The target was nucleoside 2-deoxyribosyltransferase from Actinomycetota.

Target sequence: MARPTPQRRRRHDPREGMEPMTTRTSRPRAYVAGPLFDEGERWFIEKVDALVAAAGFDTFLPHRDNPPKDEFNVRQIFENDKRGIDECDVVVANLNGITTDDGTAWELGYAYATGKYLIGLHTDWRMRFQHEVVNLMLECSLHRMVRSLEELQVALAEWTAKRPG

Starting nanobody, numbered sequentially like the target: EVQLVESGGGVVQPGGSLRLSCAASGFTFSDFLMYWYRQAAGIERELIASIFPTGRAVYVDSVKGRFTISRDNSENTMYLQMNSLRAEDTGLYYCAALDWARSVKLDLYWGQGTLVTVSS

Backbone model:
């Protein structure tokens, strides 16, 4: 079980500010990745984020935890997201779409290279012909691929149960 | 206004059983993802079981096989049947609810908790 990093936003549990003992006092951290381009994508990823947070993680959610993008802050947003991955234990990535969002794919590649635990979430029913569900580079880099939000909750619980200390 | 009220806590010997209830009001119960959490002394609150509107239940490994979560949508009540209780199950048990059908407000609603003591 991991130790605390500061919990920046505690929208679920007003007691997270209590002084814990020195044991397993930090909540594990998750980076929640996925496309954010339309209202449906934002709605879905916020639902994913809420489920991950309810499972006991502090979450980084890019559209919540960055300022709105403008012409001057692209580098800052990139660096914030990269730091969110650097500091996380687990990446949960929405892989839905005809192809995986390229930002999400980059984040998974980076997270893989830096030793993070990767859970891919694929709930998209557009697969009719039994070809590749997700690009092989992404699929083979994942520790888990889950096909529903219920399965995601199981995967998070299993990771938590095996977490060292 | 959303209200969650837990009941059924008490003192029990190791190996014993308890059944917790969470009575809900102020929302369309069947639309919500419902949870049980527990908080042992000196530890942050932890999720132990959840039940989706579909009835699909999810458990952490430490309670799997011993605890059963269920819901009765006609009574607006969620239950936790706890069997084979152990000393480490001692703690304050909370129910929580998430508006699963509407995602605009993603904060959990919390009950006040019911105390379970497993004493040898």
């Amino acid at each position: 079980m991991a130790r605390p990093t500061p919990q920046r936003r505690r929208r679920h549990d007003p007691r997270e500010g209590m002084e814990p003992m020195t044991t397993r006092t930090s909540r594990p951290r998750a980076y929640v990745a996925g496309p954010l381009f339309d209202e449906g994508e934002r709605w879905f990823i916020e639902k994913v984020d809420a489920l991950v947070a309810a499972a006991g993680f502090d979450t980084f959610l890019p559209h919540r935890d960055n300022p709105p993008k403008d012409e001057f802050n692209v580098r800052q947003i990139f660096e914030n997201d990269k730091r969110g991955i650097d500091e996380c234990d687990v990446v949960v990535a929405n892989l839905n779409g005809i192809t995986t969002d390229d930002g999400t794919a980059w984040e998974l590649g980076y997270a893989y290279a830096t030793g993070k635990y990767l859970i891919g979430l694929h709930t998209d029913w557009r697969m009719r012909f039994q070809h590749e569900v997700v690009n092989l580079m992404l699929e083979c880099s994942l520790h888990r691929m889950v096909r529903s939000l219920e399965e995601l909750q199981v995967a998070l619980a299993e990771w938590t149960a095996k977490r060292p200390g | 206004e959303v209200q969650l009220v837990e009941s059924g806590g008490g003192v029990v010997q190791p190996g014993g059983s308890l059944r917790l209830s969470c009575a809900a009001s102020g929302f369309t119960f069947s639309d919500f993802l419902m949870y049980w959490y527990r908080q042992a002394a000196g530890i942050e609150r932890e999720l132990i079981a959840s039940i989706f509107p579909t009835g699909r239940a999810v458990y952490v490994d430490s309670v799997k096989g011993r605890f059963t979560i269920s819901r009765d949508n006609s009574e607006n009540t969620m239950y936790l049947q706890m069997n084979s209780l152990r000393a480490e199950d001692t703690g304050l048990y909370y129910c929580a609810a998430l508006d699963w059908a509407r995602s605009v407000k993603l904060d959990l609603y919390w009950g006040q908790g019911t105390l379970v003591t497993v004493s040898s």

Every structure and binding outcome here came from computation rather than experiment.

Step 1. Predicted affinity for the target after F52L: reduced. In CDR2 of the starting binder, F52 had rested against target L51, L149 and E150, whereas the leucine variant could not be placed reliably. The smaller side chain probably left that largely hydrophobic patch underfilled. The starting design remained the incumbent.

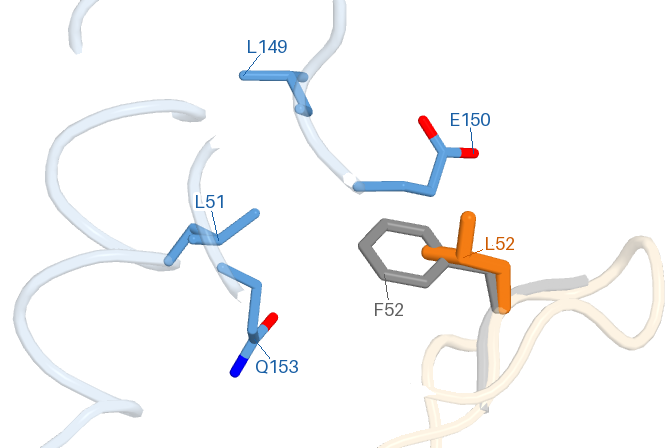
F52L laid onto the earlier pose, with the old side chain gray, the new one orange and target L51, L149, E150 and Q153 blue. Throughout, dashed lines are the polar contacts of just the one model drawn; the discussion ignores those that don't recur across predictions.

Step 2 evaluated L33D+T54G+L108H, and the result was a looser predicted binder than the incumbent. L33 in CDR1 had grazed target Q153, T54 in CDR2 had grazed target E150, and L108 in CDR3 had covered target A54. No dependable pose emerged. Making two leucines polar may have cost nonpolar contact, though no swap was tested alone.

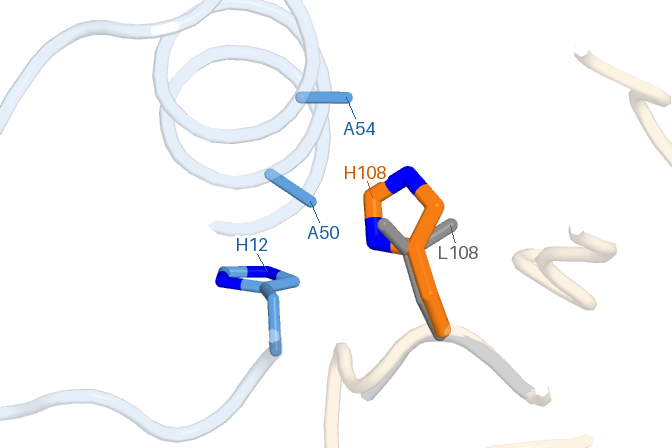
L108H laid onto the earlier pose, with target H12, A50 and A54.

Step 3. Introducing L33F+F52L+W100L was predicted to raise binding. F33 reached target L51, E150 and Q153, while L52 lay against E150 and Q153. In CDR3, L100 kept the tryptophan's backbone hydrogen bond to target K47 and its packing with K47 and L51, but let go of L149. Binder L98 gained target L51, and binder V58 lost target Q153.

F52L had been harmful alone, so its context mattered. Plausibly the new ring at 33 took over the cover of target L51 that the ring at 52 had provided. This variant became the incumbent.

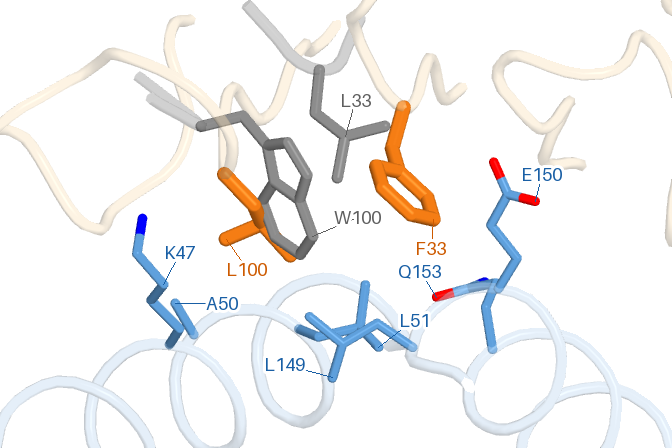
W100L and L33F with target K47, A50, L51, L149, E150 and Q153.

Step 4. Once F29I+F33I+V58L was introduced, the nanobody became a far weaker binder in the model. I33 only brushed target L51, giving up the ring's broad contact, which seemed the likeliest cause. Position 29 in CDR1 made no lasting contact either way, and L58 in CDR2 kept target A157 while adding Q153. The pose shifted, bringing binder L100 onto target L149 and binder E44 near the like charge of target D58. The swaps were dropped.

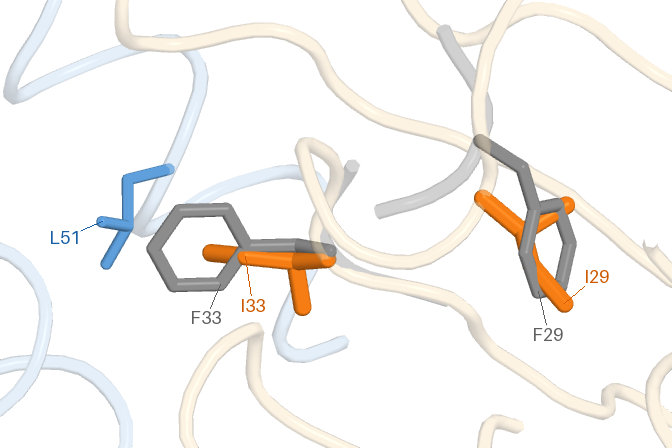
F33I and F29I with target L51, the old binder laid onto the new pose.

Step 5, K105P. Predicted outcome: loss of affinity. Neither residue at this CDR3 position held on to the target, yet the pose moved. Binder L100 traded its packing with target K47 for L149, and binder V104 replaced L106 against target E46. Proline may have constrained the backbone and displaced its neighbours. K105 stayed.

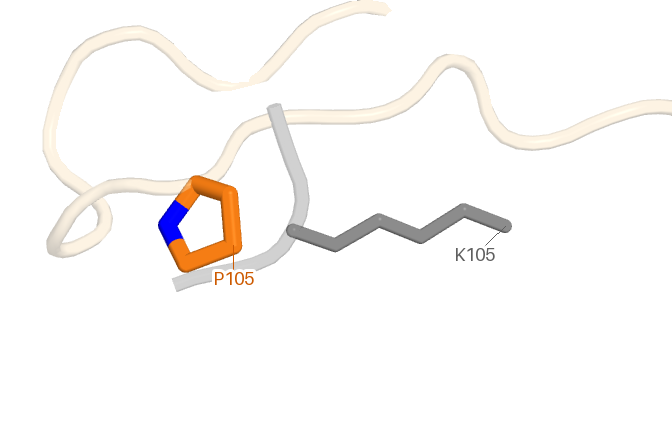
K105P, the old binder laid onto the new pose, with no target residue near enough to draw.

Step 6 modified the binder through Y35R+L106Y+L108V, and its predicted affinity fell sharply. Y35 in CDR1 and L108 had both rested on target A54, and L106 in CDR3 on target E46 and K47. The variant had no trustworthy placement. An alanine offers nothing to offset arginine's charge, which may have contributed.

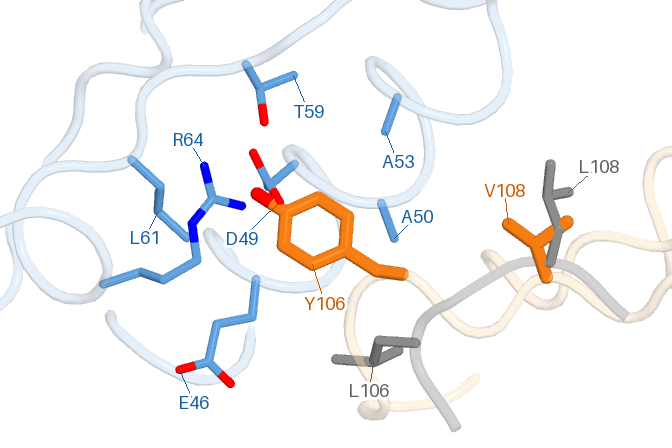
L106Y and L108V laid onto the earlier pose, with target E46, D49, A50, A53 and R64 among those drawn.

Step 7. Computed affinity after L52F+R56Y+L100V: greatly reduced. In the incumbent, L52 met target E150 and Q153, R56 in CDR2 met target V154, and L100 met target K47 and L51. The new complex was too uncertain to read. A restored ring at 52 might have crowded F33, or the shorter valine might have fallen short of target L51.

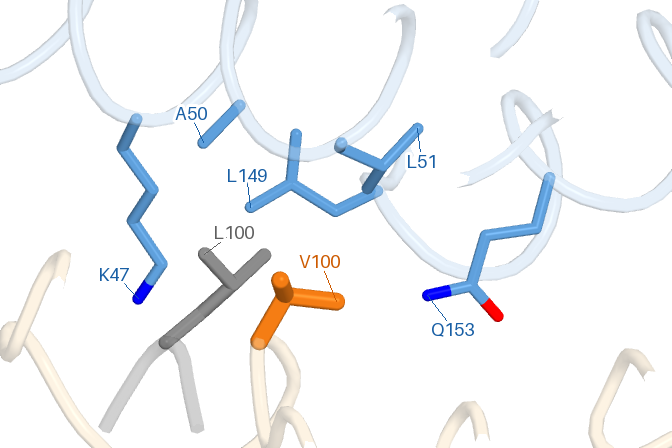
L100V with target K47, A50, L51, L149 and Q153.

Step 8 evaluated Y35R+S50L+L106T, giving a much looser predicted binder than the incumbent. Leucine could not supply the hydroxyl with which S50 in CDR2 presumably hydrogen-bonded to target Q153. Threonine offered less nonpolar surface to target E46 and K47, and arginine again replaced the ring at target A54. Without a reliable pose, these possible costs could not be separated.

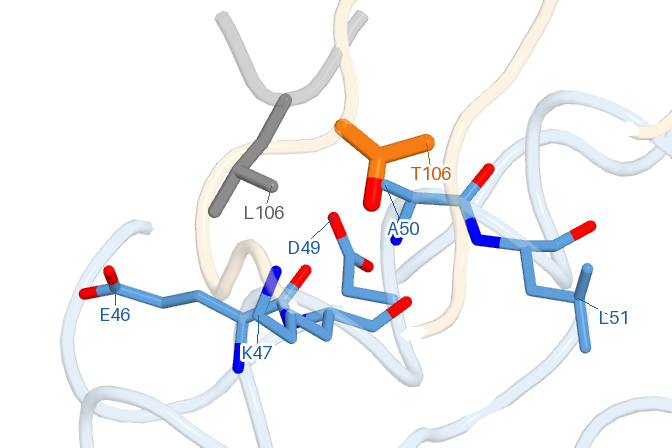
L106T laid onto the earlier pose, with target E46, K47, D49, A50 and L51.

Step 9. Introducing L52Y was predicted to lower binding severely. Leucine had fitted against target E150 and Q153, and this swap alone left the binder without a convincing pose. Since phenylalanine had been preferred here when 33 was leucine, the region perhaps had room for only one ring, although tyrosine's hydroxyl could also have been responsible.

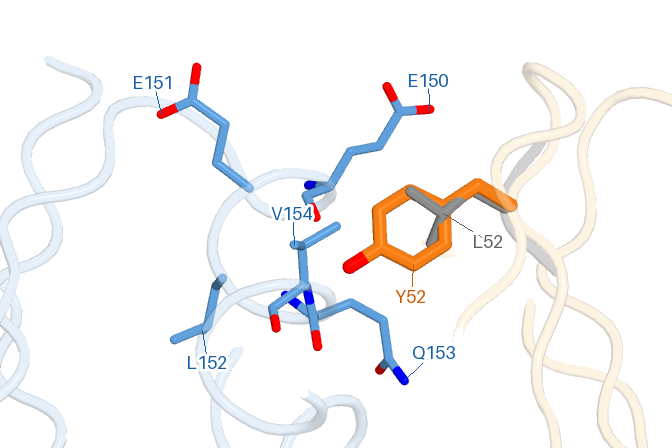
L52Y laid onto the earlier pose, with target E150, E151, L152, Q153 and V154.

Step 10. With Y35V+L106W+L108M in place, the nanobody was expected to be a far weaker binder. Both Y35 and L108 were replaced at target A54, and a bulky indole succeeded the leucine at target E46 and K47. No clear binding mode resulted. All the new side chains were hydrophobic, suggesting that shape mattered as well as greasiness.

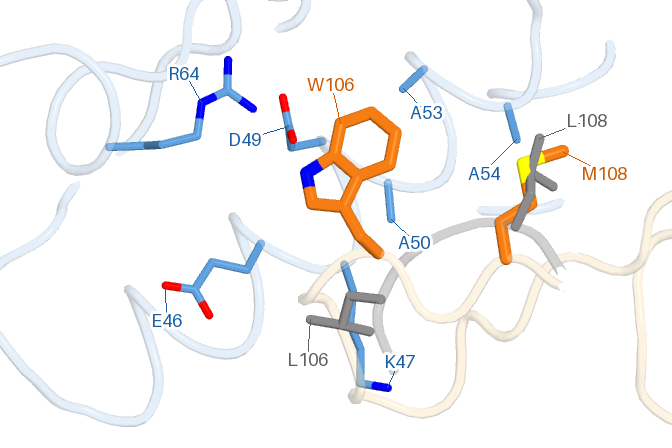
L106W and L108M laid onto the earlier pose, with target E46, K47, A50 and A54 among those drawn.

Step 11, F33R+Y35T+S50Q. Predicted outcome: a large loss of affinity. The CDR1 rings that had covered target L51, E150, Q153 and A54 gave way to polar side chains, and the serine bonded to Q153 became a longer amide. The placement was uncertain. Any attraction between R33 and target E150 apparently failed to compensate.

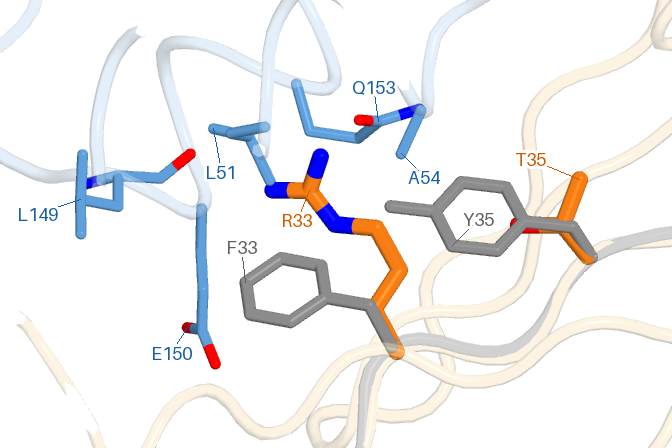
F33R and Y35T laid onto the earlier pose, with target L51, A54, L149, E150 and Q153.

Step 12 altered the binder through Y35W+S50D+Y59A, and its modelled affinity dropped steeply. Y59 in CDR2 had only skimmed target A161. A larger ring at target A54, or a partly buried charge in place of the serine bonded to target Q153, seemed a likelier problem, but the pose was too doubtful to tell.

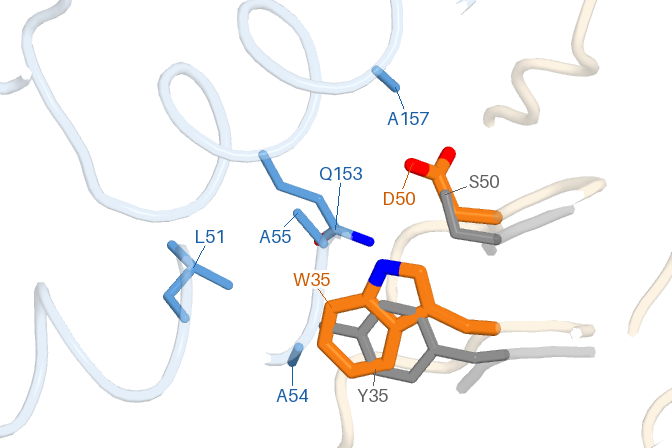
Y35W and S50D with target L51, A54, A55, Q153 and A157.

Step 13. Expected affinity after R56T+V58N+L108K: much reduced. The original residues had leaned on target V154, A157 and A54, respectively. No credible pose was found, perhaps because these small nonpolar partners could not repay the cost of stripping water from the replacements. The step 3 design was still the incumbent.

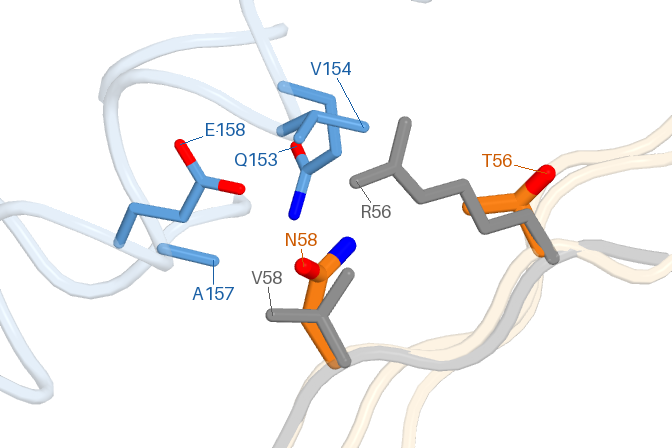
V58N and R56T laid onto the earlier pose, with target Q153, V154, A157 and E158.

Step 14 evaluated F33N+R56V+L98W, and the result was computed to bind far more loosely than the incumbent. F33 and CDR3 residue L98 had shared target L51, with L98 also on target A50 and R56 on target V154. The variant could not be positioned with confidence. Asparagine may have opened a gap at 33 while tryptophan overfilled the space at 98.

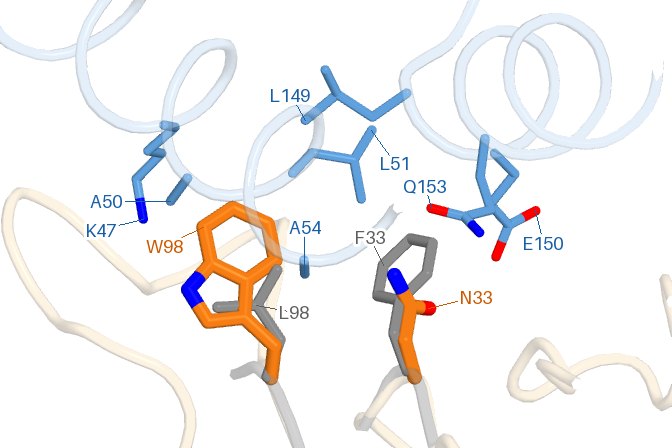
L98W and F33N laid onto the earlier pose, with target K47, A50, L51, A54, L149, E150 and Q153.

Step 15. Introducing T54S raised predicted binding. Threonine had scarcely reached target E150, whereas serine formed both backbone and side-chain hydrogen bonds with it. Binder F33 also gained target L149. Shedding the methyl group while keeping the hydroxyl probably let CDR2 settle closer to the glutamate. The swap was carried into the incumbent.

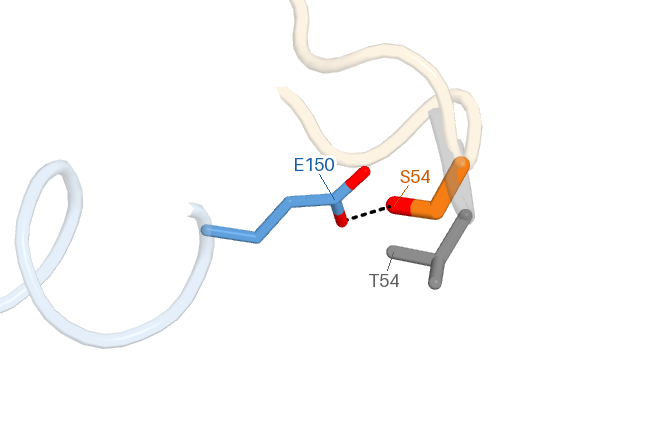
T54S with target E150.

Step 16. Once F29V+V58L+L106P was introduced, the nanobody became a tighter predicted binder. V29, like F29, had no persistent target contact. L58 met target Q153 and V154 where valine had met V154 and A157, and P106 retained leucine's contacts with target E46, K47 and A50. The pose shifted, and binder D61 left target A161.

The contacts did not clearly explain the gain, though proline may have steadied CDR3. V58L had also been part of the loss at step 4, so no single swap could be credited. All three were kept.

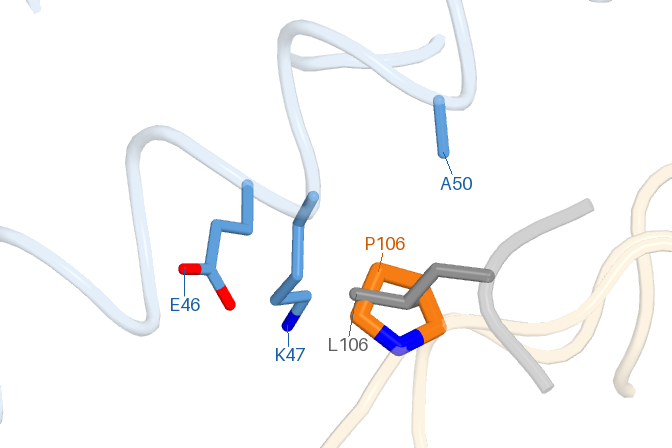
L106P with target E46, K47 and A50.

The best design carried F29V+L33F+F52L+T54S+V58L+W100L+L106P. It had a confidently modelled interface and was predicted to bind far better than the start.

Final sequence: EVQLVESGGGVVQPGGSLRLSCAASGFTVSDFFMYWYRQAAGIERELIASILPSGRALYVDSVKGRFTISRDNSENTMYLQMNSLRAEDTGLYYCAALDLARSVKPDLYWGQGTLVTVSS

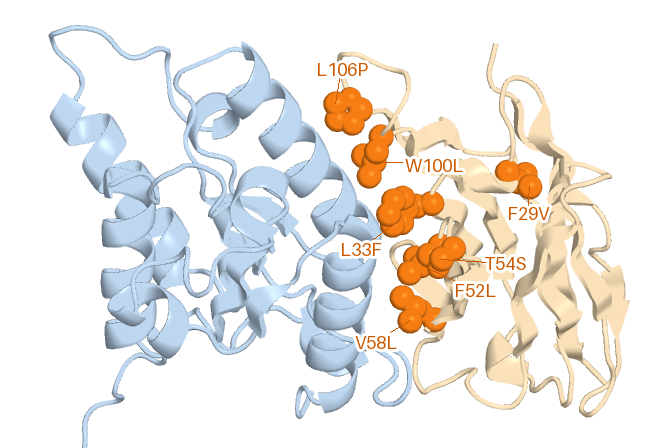
The final complex, with the target pale blue, the binder pale orange and side chains that differ from the start as orange spheres.

On this mostly helical site, the predictions favored closely fitted nonpolar side chains supported by hydroxyl groups. Binder F33 covered target L51 and L149, alongside leucines at binder positions 52, 98 and 100. Small serines at binder 50 and 54 hydrogen-bonded to target Q153 and E150, respectively. Binder Y35 rested on target A54 and bonded to Q153, while framework Y37 bonded to the backbone of target A54. At the edges, binder R56 and L58 met target V154, and binder P106 lay across target E46, K47 and A50.

Single swaps argued against proline at binder 105, tyrosine at 52 beside F33, and leaving both 33 and 52 without a ring. Less certainly, since the swaps came in groups, the predictions disfavored replacing F33, Y35 or S50, putting bulky rings at 98 or 106, and placing polar side chains at 58 or 108.